# Reading the interface of a minibinder against a bacterial antibiotic biosynthesis monooxygenase

The starting design was an 86-residue helical minibinder that rested its second and fourth helices against a bacterial antibiotic biosynthesis monooxygenase. All structures here are models of the two proteins together, and all binding outcomes are predictions from those models, not measurements.

Target sequence: MIARIWRGTVREADKDIYYEYLQKTGLKEYADTPGNRGVHTLRRIADGKCEFLLLTLWDSWEAIKAFAGPDYEKAVYYPEDDKYLVDRGPKVDHYEVLKS

Starting binder: GLTAEDISKDPSAFLRDLLRFYERFLRKREELGDEDEEVRRMRRDALRYAKIAHNYFRNYKGSDEGKRASYRRKADNFEDLIAELQ

Predicted starting complex, target first:
């Protein structure tokens, strides 16, 4: 099982409206995506900003590539993300999930 | 096999079945090599299925911007897969 981690930062004032946008876009899509095992949506507020972290869990690299494309380290974005995001990396991190 | 009717009825189920088929293809190719008759047949099938999916996702006519963005990305991903399988 593979963890794919996306991070994005918005202004603190936008924290709730951006979470609502995530629910209509990325979070909704994960529910319909084959090989996705779930998502944990986290946020942290500091210095007038809100950092979101989406911890997504996947069955295989092929499932991730089917979702994200062959350049799977590139983050997936939706049309209005540019309206809210003040900091976003071009890449996402991937980790092997070890048995706990 | 997977058909245009299948993806119209249930796109998520089609994508799940295609992903499972594609993963089997990759394992067979690793085991038997690109020149194996079964591997060549599976590659042709994967190409056919990818073209069905590409056509379906590129032709989204609804007004939901999030769904349009998602379908465009899927269509782009299948375009890349088609190029790889040809």
């Amino acid at each position: 099982m593979i963890a794919r981690i996306w991070r994005g930062t918005v202004r603190e004032a936008d924290k709730d409206i951006y979470y609502e946008y995530l629910q209509k876009t990325g979070l909704k899509e994960y529910a319909d995506t084959p090989g996705n095992r779930g998502v944990h949506t986290l946020r942290r507020i500091a210095d007038g900003k809100c950092e979101f972290l989406l911890l997504t869990l996947w069955d295989s690299w092929e499932a991730i590539k089917a979702f994200a494309g062959p350049d799977y380290e590139k983050a997936v974005y939706y049309p209005e993300d540019d309206k809210y995001l003040v900091d976003r990396g071009p890449k996402v991190d991937h980790y092997e999930v070890l048995k706990s | 096999g997977l058909t245009a009717e299948d993806i119209s009825k249930d796109p998520s189920a089609f994508l799940r079945d295609l992903l499972r088929f594609y993963e089997r293809f990759l394992r067979k190719r690793e085991e038997l090599g690109d020149e194996d008759e079964e591997v060549r047949r599976m590659r042709r099938d994967a190409l056919r299925y990818a073209k069905i999916a590409h056509n379906y996702f590129r032709n989204y006519k609804g007004s939901d911007e999030g769904k349009r963005a998602s379908y465009r990305r899927k269509a782009d991903n299948f375009e890349d897969l088609i190029a790889e399988l040809q």

On helix 2, binder S12 hydrogen-bonded to the backbone of target D32, while L15, R16 and L19 gathered around the target's loop residue P34. Binder L19, E23 and L26 lay against target E62, and E23 also hydrogen-bonded to target S60.

On helix 4, binder S70, R73 and K74 converged on target E29. Binder N77 hydrogen-bonded to the backbone of target A66 and F67. To either side, binder A69 touched target P79 and binder D80 touched target P70.

Each mutant was made from the best design so far, the baseline, and compared with it.

## Helix 4 and the surface around target E29

The first mutant, A69->L, ranked worse than the starting design. Alanine had touched only target P79, whereas leucine also reached target K24 and T25. However, the binder shifted, and although helix 2 found new contacts, its S12, L15 and R16 lost their hold on target D32 and P34. The extra local packing probably did not pay for that rearrangement, and A69 stayed.

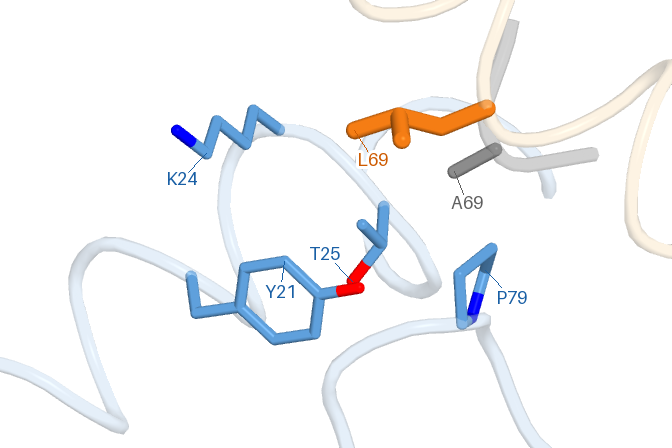
A69->L near target Y21, K24, T25 and P79, with the old binder laid onto the new pose, the old side chain gray, the new one orange and target residues blue. Only one of the repeated predictions is pictured each time, with dashes for its possible hydrogen bonds; some don't hold up in repeat predictions, and the text doesn't count them.

R73->H sharply reduced predicted binding. Arginine had formed a salt bridge with target E29, hydrogen-bonded to the backbone of target F67 and leaned on target V76. With histidine, the binder could not be placed reliably. Histidine is shorter and mostly neutral, so it likely could not span those partners or complement the glutamate's charge.

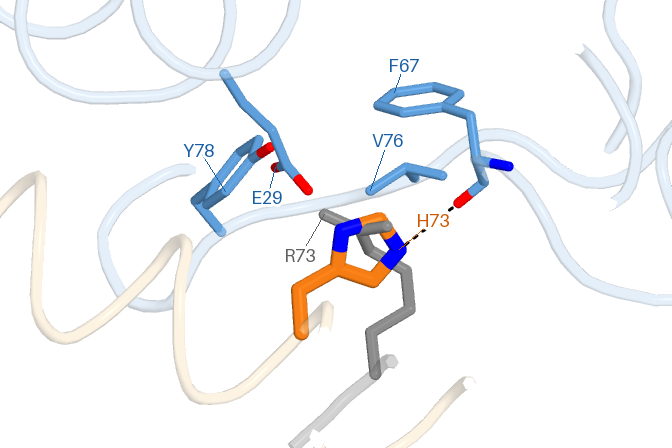
R73->H with target E29, F67, V76 and Y78.

S70->W ranked far worse. Serine had made a hydrogen bond to target E29, and the tryptophan mutant gave no dependable pose to inspect. A reasonable inference is that the large indole crowded a spot where helix 4 approached the target closely.

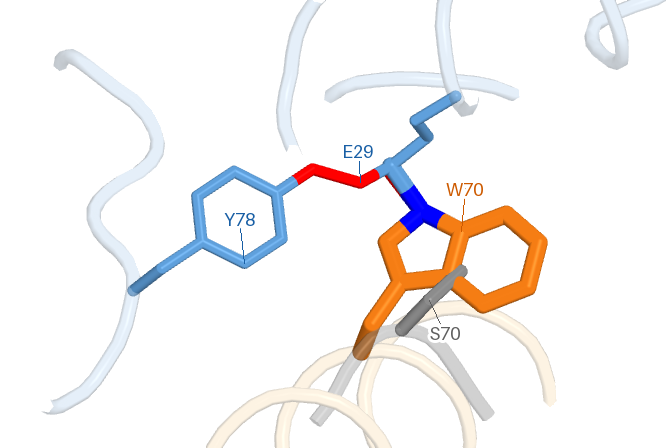
S70->W with target E29 and Y78.

## Binder position 77 and the target stretch around A66

With N77->F, predicted binding was greatly improved, and this mutant became the baseline. Asparagine had hydrogen-bonded to the backbone of target A66 and F67 and touched target G69. Phenylalanine gave up those bonds and lay against target K65 and A66.

Its neighbors gained contacts too: binder R73 with target A68, binder D76 with target P70, and binder K74 through a hydrogen bond to the backbone of target A66. Binder L19 and E23 lost some packing. The ring plausibly covered nonpolar surface without the cost of stripping water from an amide, while helping helix 4 settle.

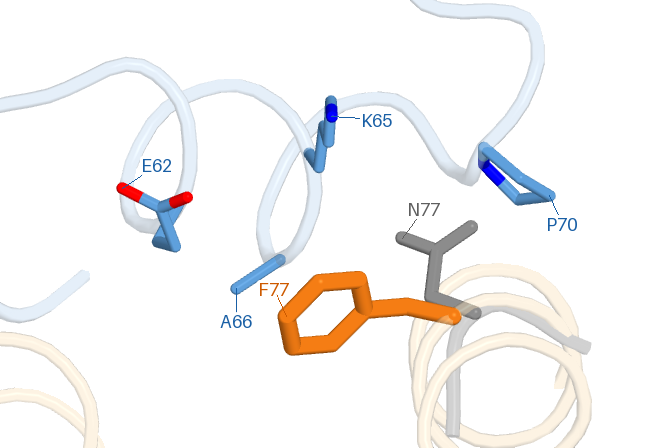
N77->F with target E62, K65, A66 and P70, the old binder laid onto the new pose.

F77->V ranked worse than this new baseline. Valine only grazed target A68 and G69, and the pose shifted, separating binder L15 and R16 from target P34 and binder Y22 from target E62. New contacts from binder L19 and R20 did not make up the difference. Hydrophobicity alone was apparently insufficient without the ring's reach, so F77 was kept.

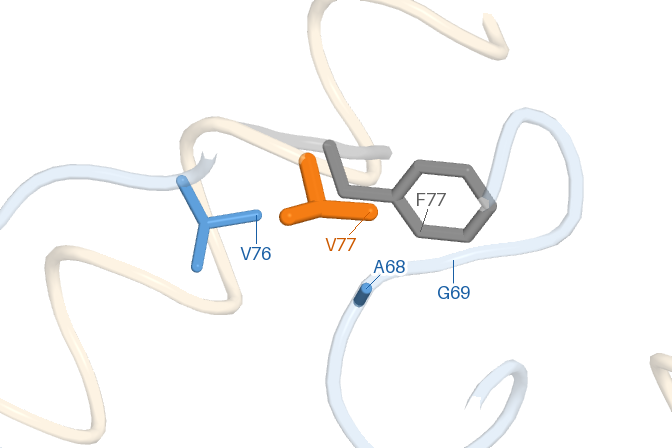
F77->V with target A68, G69 and V76, the old binder laid onto the new pose.

## Binder positions on helices 1 and 4

D6->R left predicted binding essentially unchanged. Neither side chain at this helix 1 position made a lasting contact with the target, which probably explains why even a charge reversal mattered so little. The baseline retained D6.

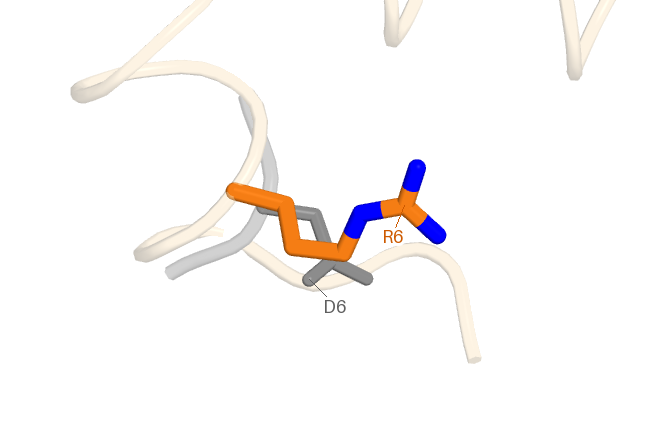
D6->R, with no target residue close enough to be drawn.

On helix 4, S70->Y strongly reduced predicted binding. In place of serine's hydrogen bond to target E29, tyrosine made one to target D32 and spread across target K28, E29, D32 and Y78. Locally that looked attractive, but the binder moved, and its L15, R16 and Y22 lost their packing as other contacts formed. Together with the tryptophan result, this suggested that a bulky ring at position 70 was incompatible with the baseline pose.

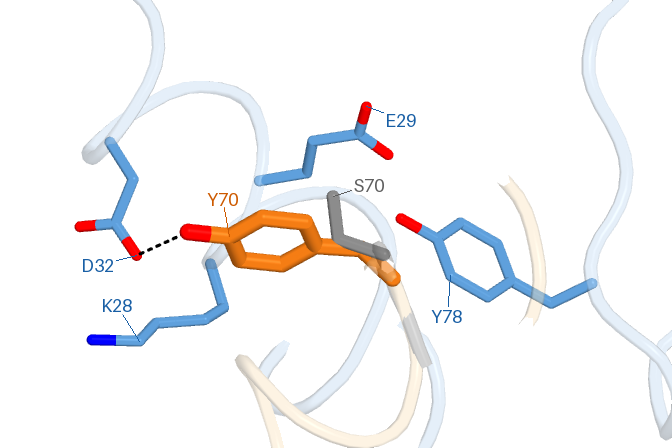
S70->Y with target K28, E29, D32 and Y78, the old binder laid onto the new pose.

## Helix 2 along target P34 and E62

Y22->F ranked about level with the baseline and was not carried forward. Both rings rested against target E62, so the tyrosine hydroxyl appeared dispensable. Small adjustments elsewhere, including binder L19 meeting target A63 and binder F77 meeting target E62, brought no clear advantage.

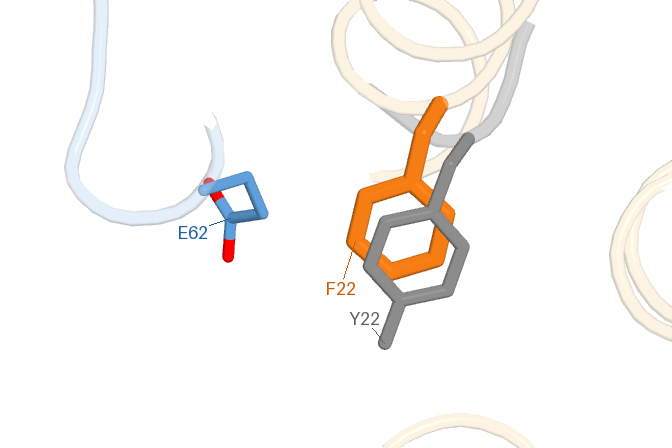
Y22->F with target E62.

For L15->K, predicted binding was much reduced. Leucine had nestled against target P34 and A66, both nonpolar, and the lysine mutant had no trustworthy placement. Burying an ammonium group is expensive without a partner to replace its water, which is the likely problem here.

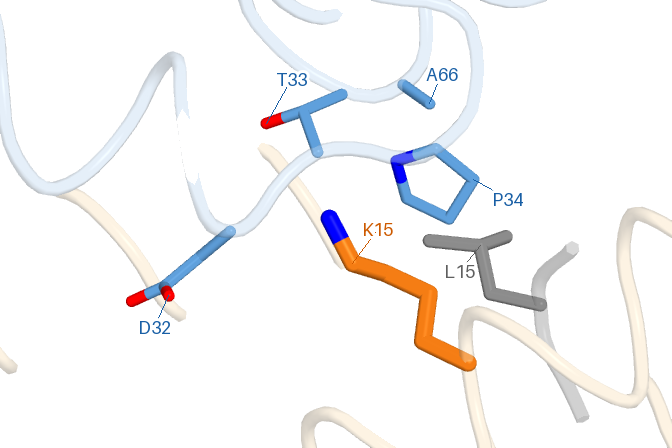
L15->K with target D32, T33, P34 and A66.

L19->R also ranked far worse. In the baseline, leucine only brushed target P34, E62, A63 and A66. Arginine might have been expected to pair with target E62, but it ended up near the positive charge of target R37. In the shifted pose, binder S12 and L15 found new contacts, while binder R16 and Y22 lost packing and binder E23 lost its hydrogen bond to target S60. Size and repulsion may both have contributed: light contact did not mean that this position was free to change.

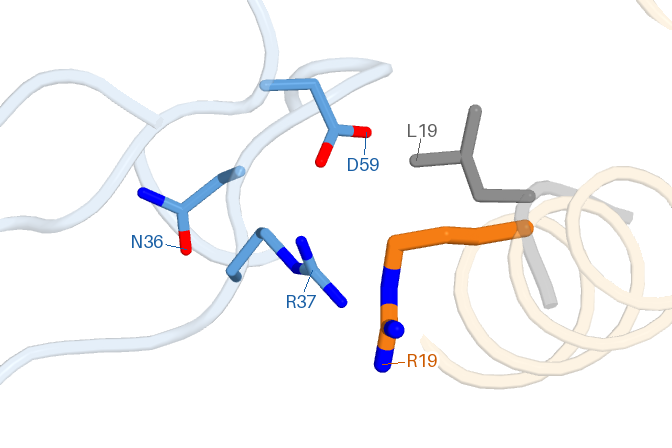
L19->R with target N36, R37 and D59, the old binder laid onto the new pose.

Predicted binding was about the same after L26->V. Leucine had made only glancing contact with target E62, and valine made no steady contact, while binder F77 picked up packing against that glutamate. Position 26 seemed peripheral, and the baseline kept leucine.

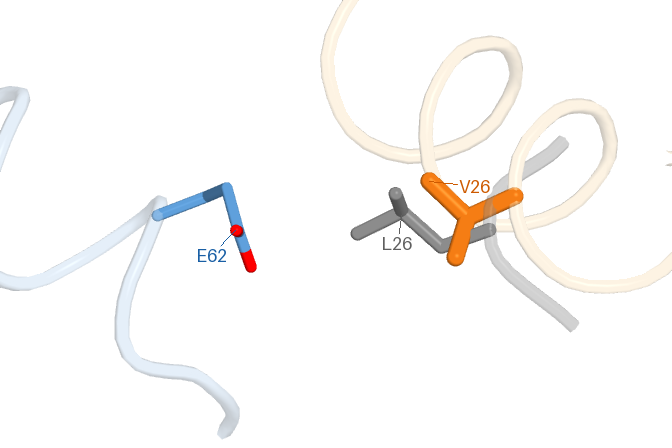
L26->V with target E62.

## Binder positions facing target E29 to P34

K74->D, on helix 4, ranked far below the baseline. Lysine had supplied a salt bridge to target E29 and a hydrogen bond to the backbone of target A66. No reliable complex emerged with aspartate. The substitution removed a long hydrogen-bond donor and presumably put a negative charge near target E29, though the result could not separate those effects.

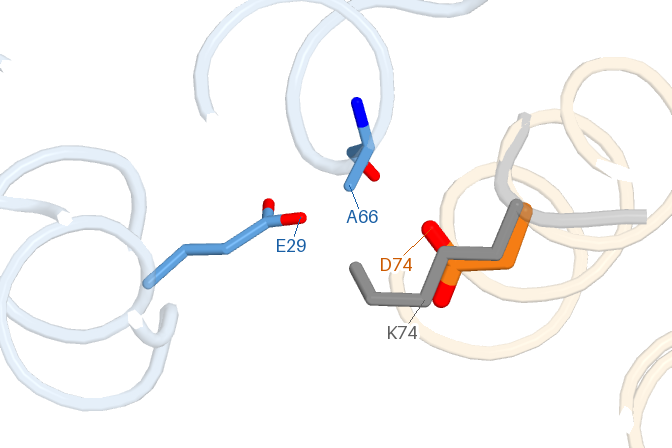
K74->D with target E29 and A66, the mutant laid onto the earlier design's pose.

S12->K, on helix 2, improved predicted binding and joined F77 in the baseline. By this stage serine was only skimming target D32 and P34. Lysine packed against both and hydrogen-bonded to the backbone of target A31. Although target D32 is acidic, no salt bridge appeared, so the benefit more likely came from a long side chain carrying a donor out to the backbone.

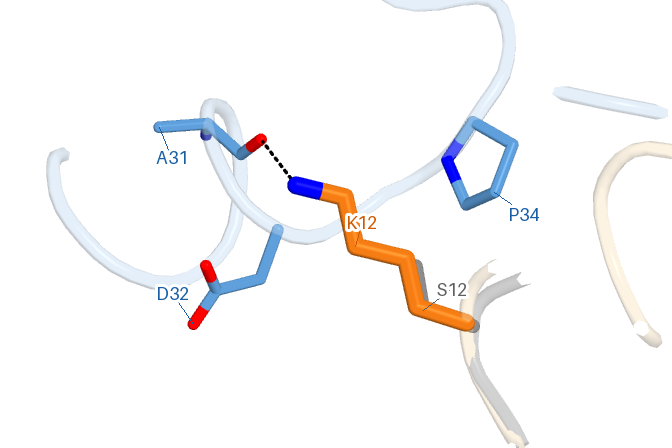
S12->K with target A31, D32 and P34.

K12->R made no appreciable difference to the ranking. Arginine preserved lysine's contacts and added a hydrogen bond to the backbone of target D32. Either long, positive side chain seemed able to do the job, and lysine remained.

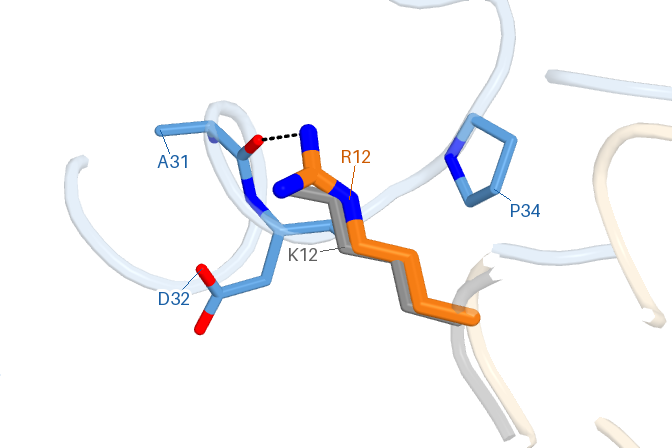
K12->R with target A31, D32 and P34.

With K12->N, predicted binding was reduced. Asparagine hydrogen-bonded to the backbone of target D32, but lost the bond to target A31 and the packing against target D32 and P34. Binder K74 also lost its bond to the backbone of target A66. A short, neutral donor was apparently no replacement for lysine.

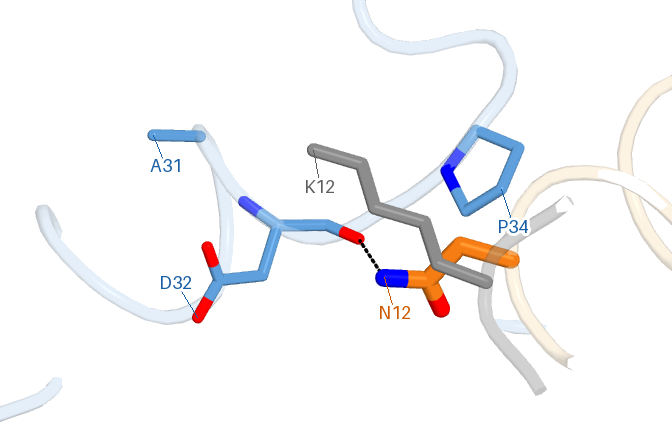
K12->N with target A31, D32 and P34.

## Helix 4 beside target Y78, P79 and E29

G66->I ranked better and was carried forward with K12 and F77. Glycine had made no steady contact, whereas isoleucine reached target Y78 and P79. Aromatic and proline rings offer good surfaces for a branched hydrocarbon. Unlike A69->L, this substitution added packing near target P79 without displacing the binder, which may explain the different outcomes.

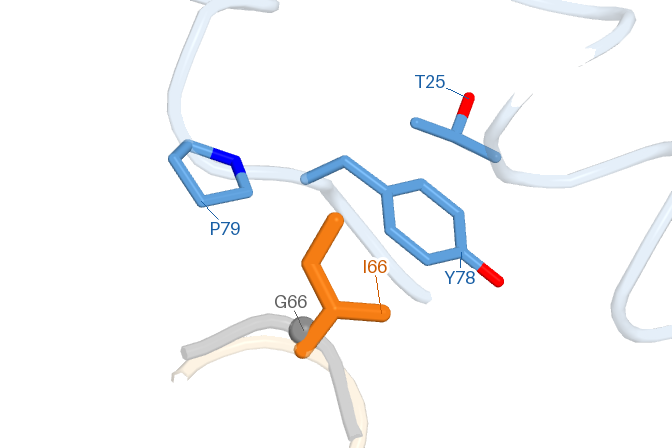
G66->I with target T25, Y78 and P79.

S70->A left predicted binding effectively unchanged, so serine stayed. Alanine lost the hydrogen bond to target E29 and scarcely touched that residue. Set beside the tryptophan and tyrosine mutants, this suggested that small size mattered more at position 70 than the hydroxyl did.

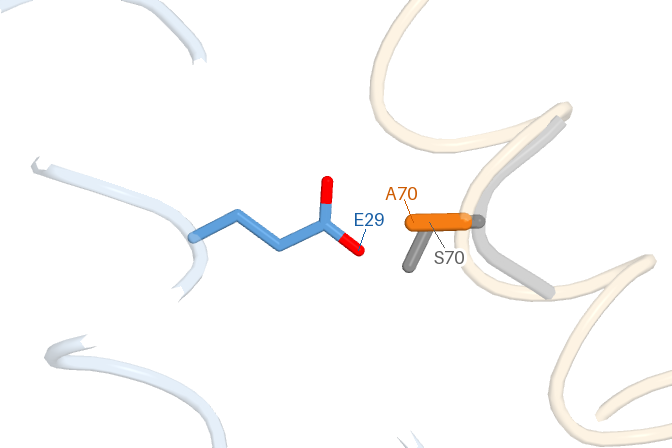
S70->A with target E29.

## The interface as a whole

The best design was S12->K + G66->I + N77->F. It ranked far better than the start, and its interface was predicted with confidence.

Final binder: GLTAEDISKDPKAFLRDLLRFYERFLRKREELGDEDEEVRRMRRDALRYAKIAHNYFRNYKGSDEIKRASYRRKADFFEDLIAELQ

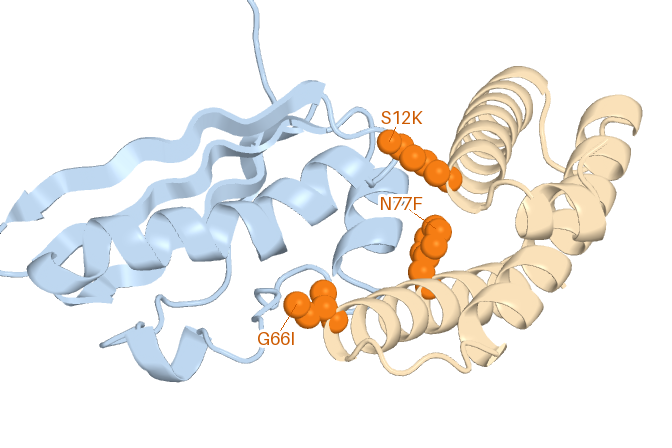
The final complex, with the target pale blue, the binder pale orange and the side chains that differ from the start shown as orange spheres.

On binder helix 4, the predictions favored R73 for pairing with target E29 and bonding to the backbone of target F67. They also favored phenylalanine at 77 against target E62, K65 and A66, and isoleucine at 66 against target Y78 and P79. Lysine was much preferred to aspartate at binder position 74, although in the final model it kept only its bond to the backbone of target A66. Binder positions 69 and 70 did best when small: alanine at 69, and serine or alanine at 70.

On binder helix 2, the predictions favored lysine or arginine at 12 to reach target A31, D32 and P34, with leucines retained at 15 and 19. Binder positions 6, 22 and 26 tolerated the one substitution tried at each.

The changes predicted to harm binding were positive charge at binder position 15 or 19, negative charge at 74, shorter side chains at 12, 73 or 77, and added bulk at 69 or 70. Overall, the models favored extra packing that left both helices seated, since every mutant that shifted the pose ranked worse despite its new contacts.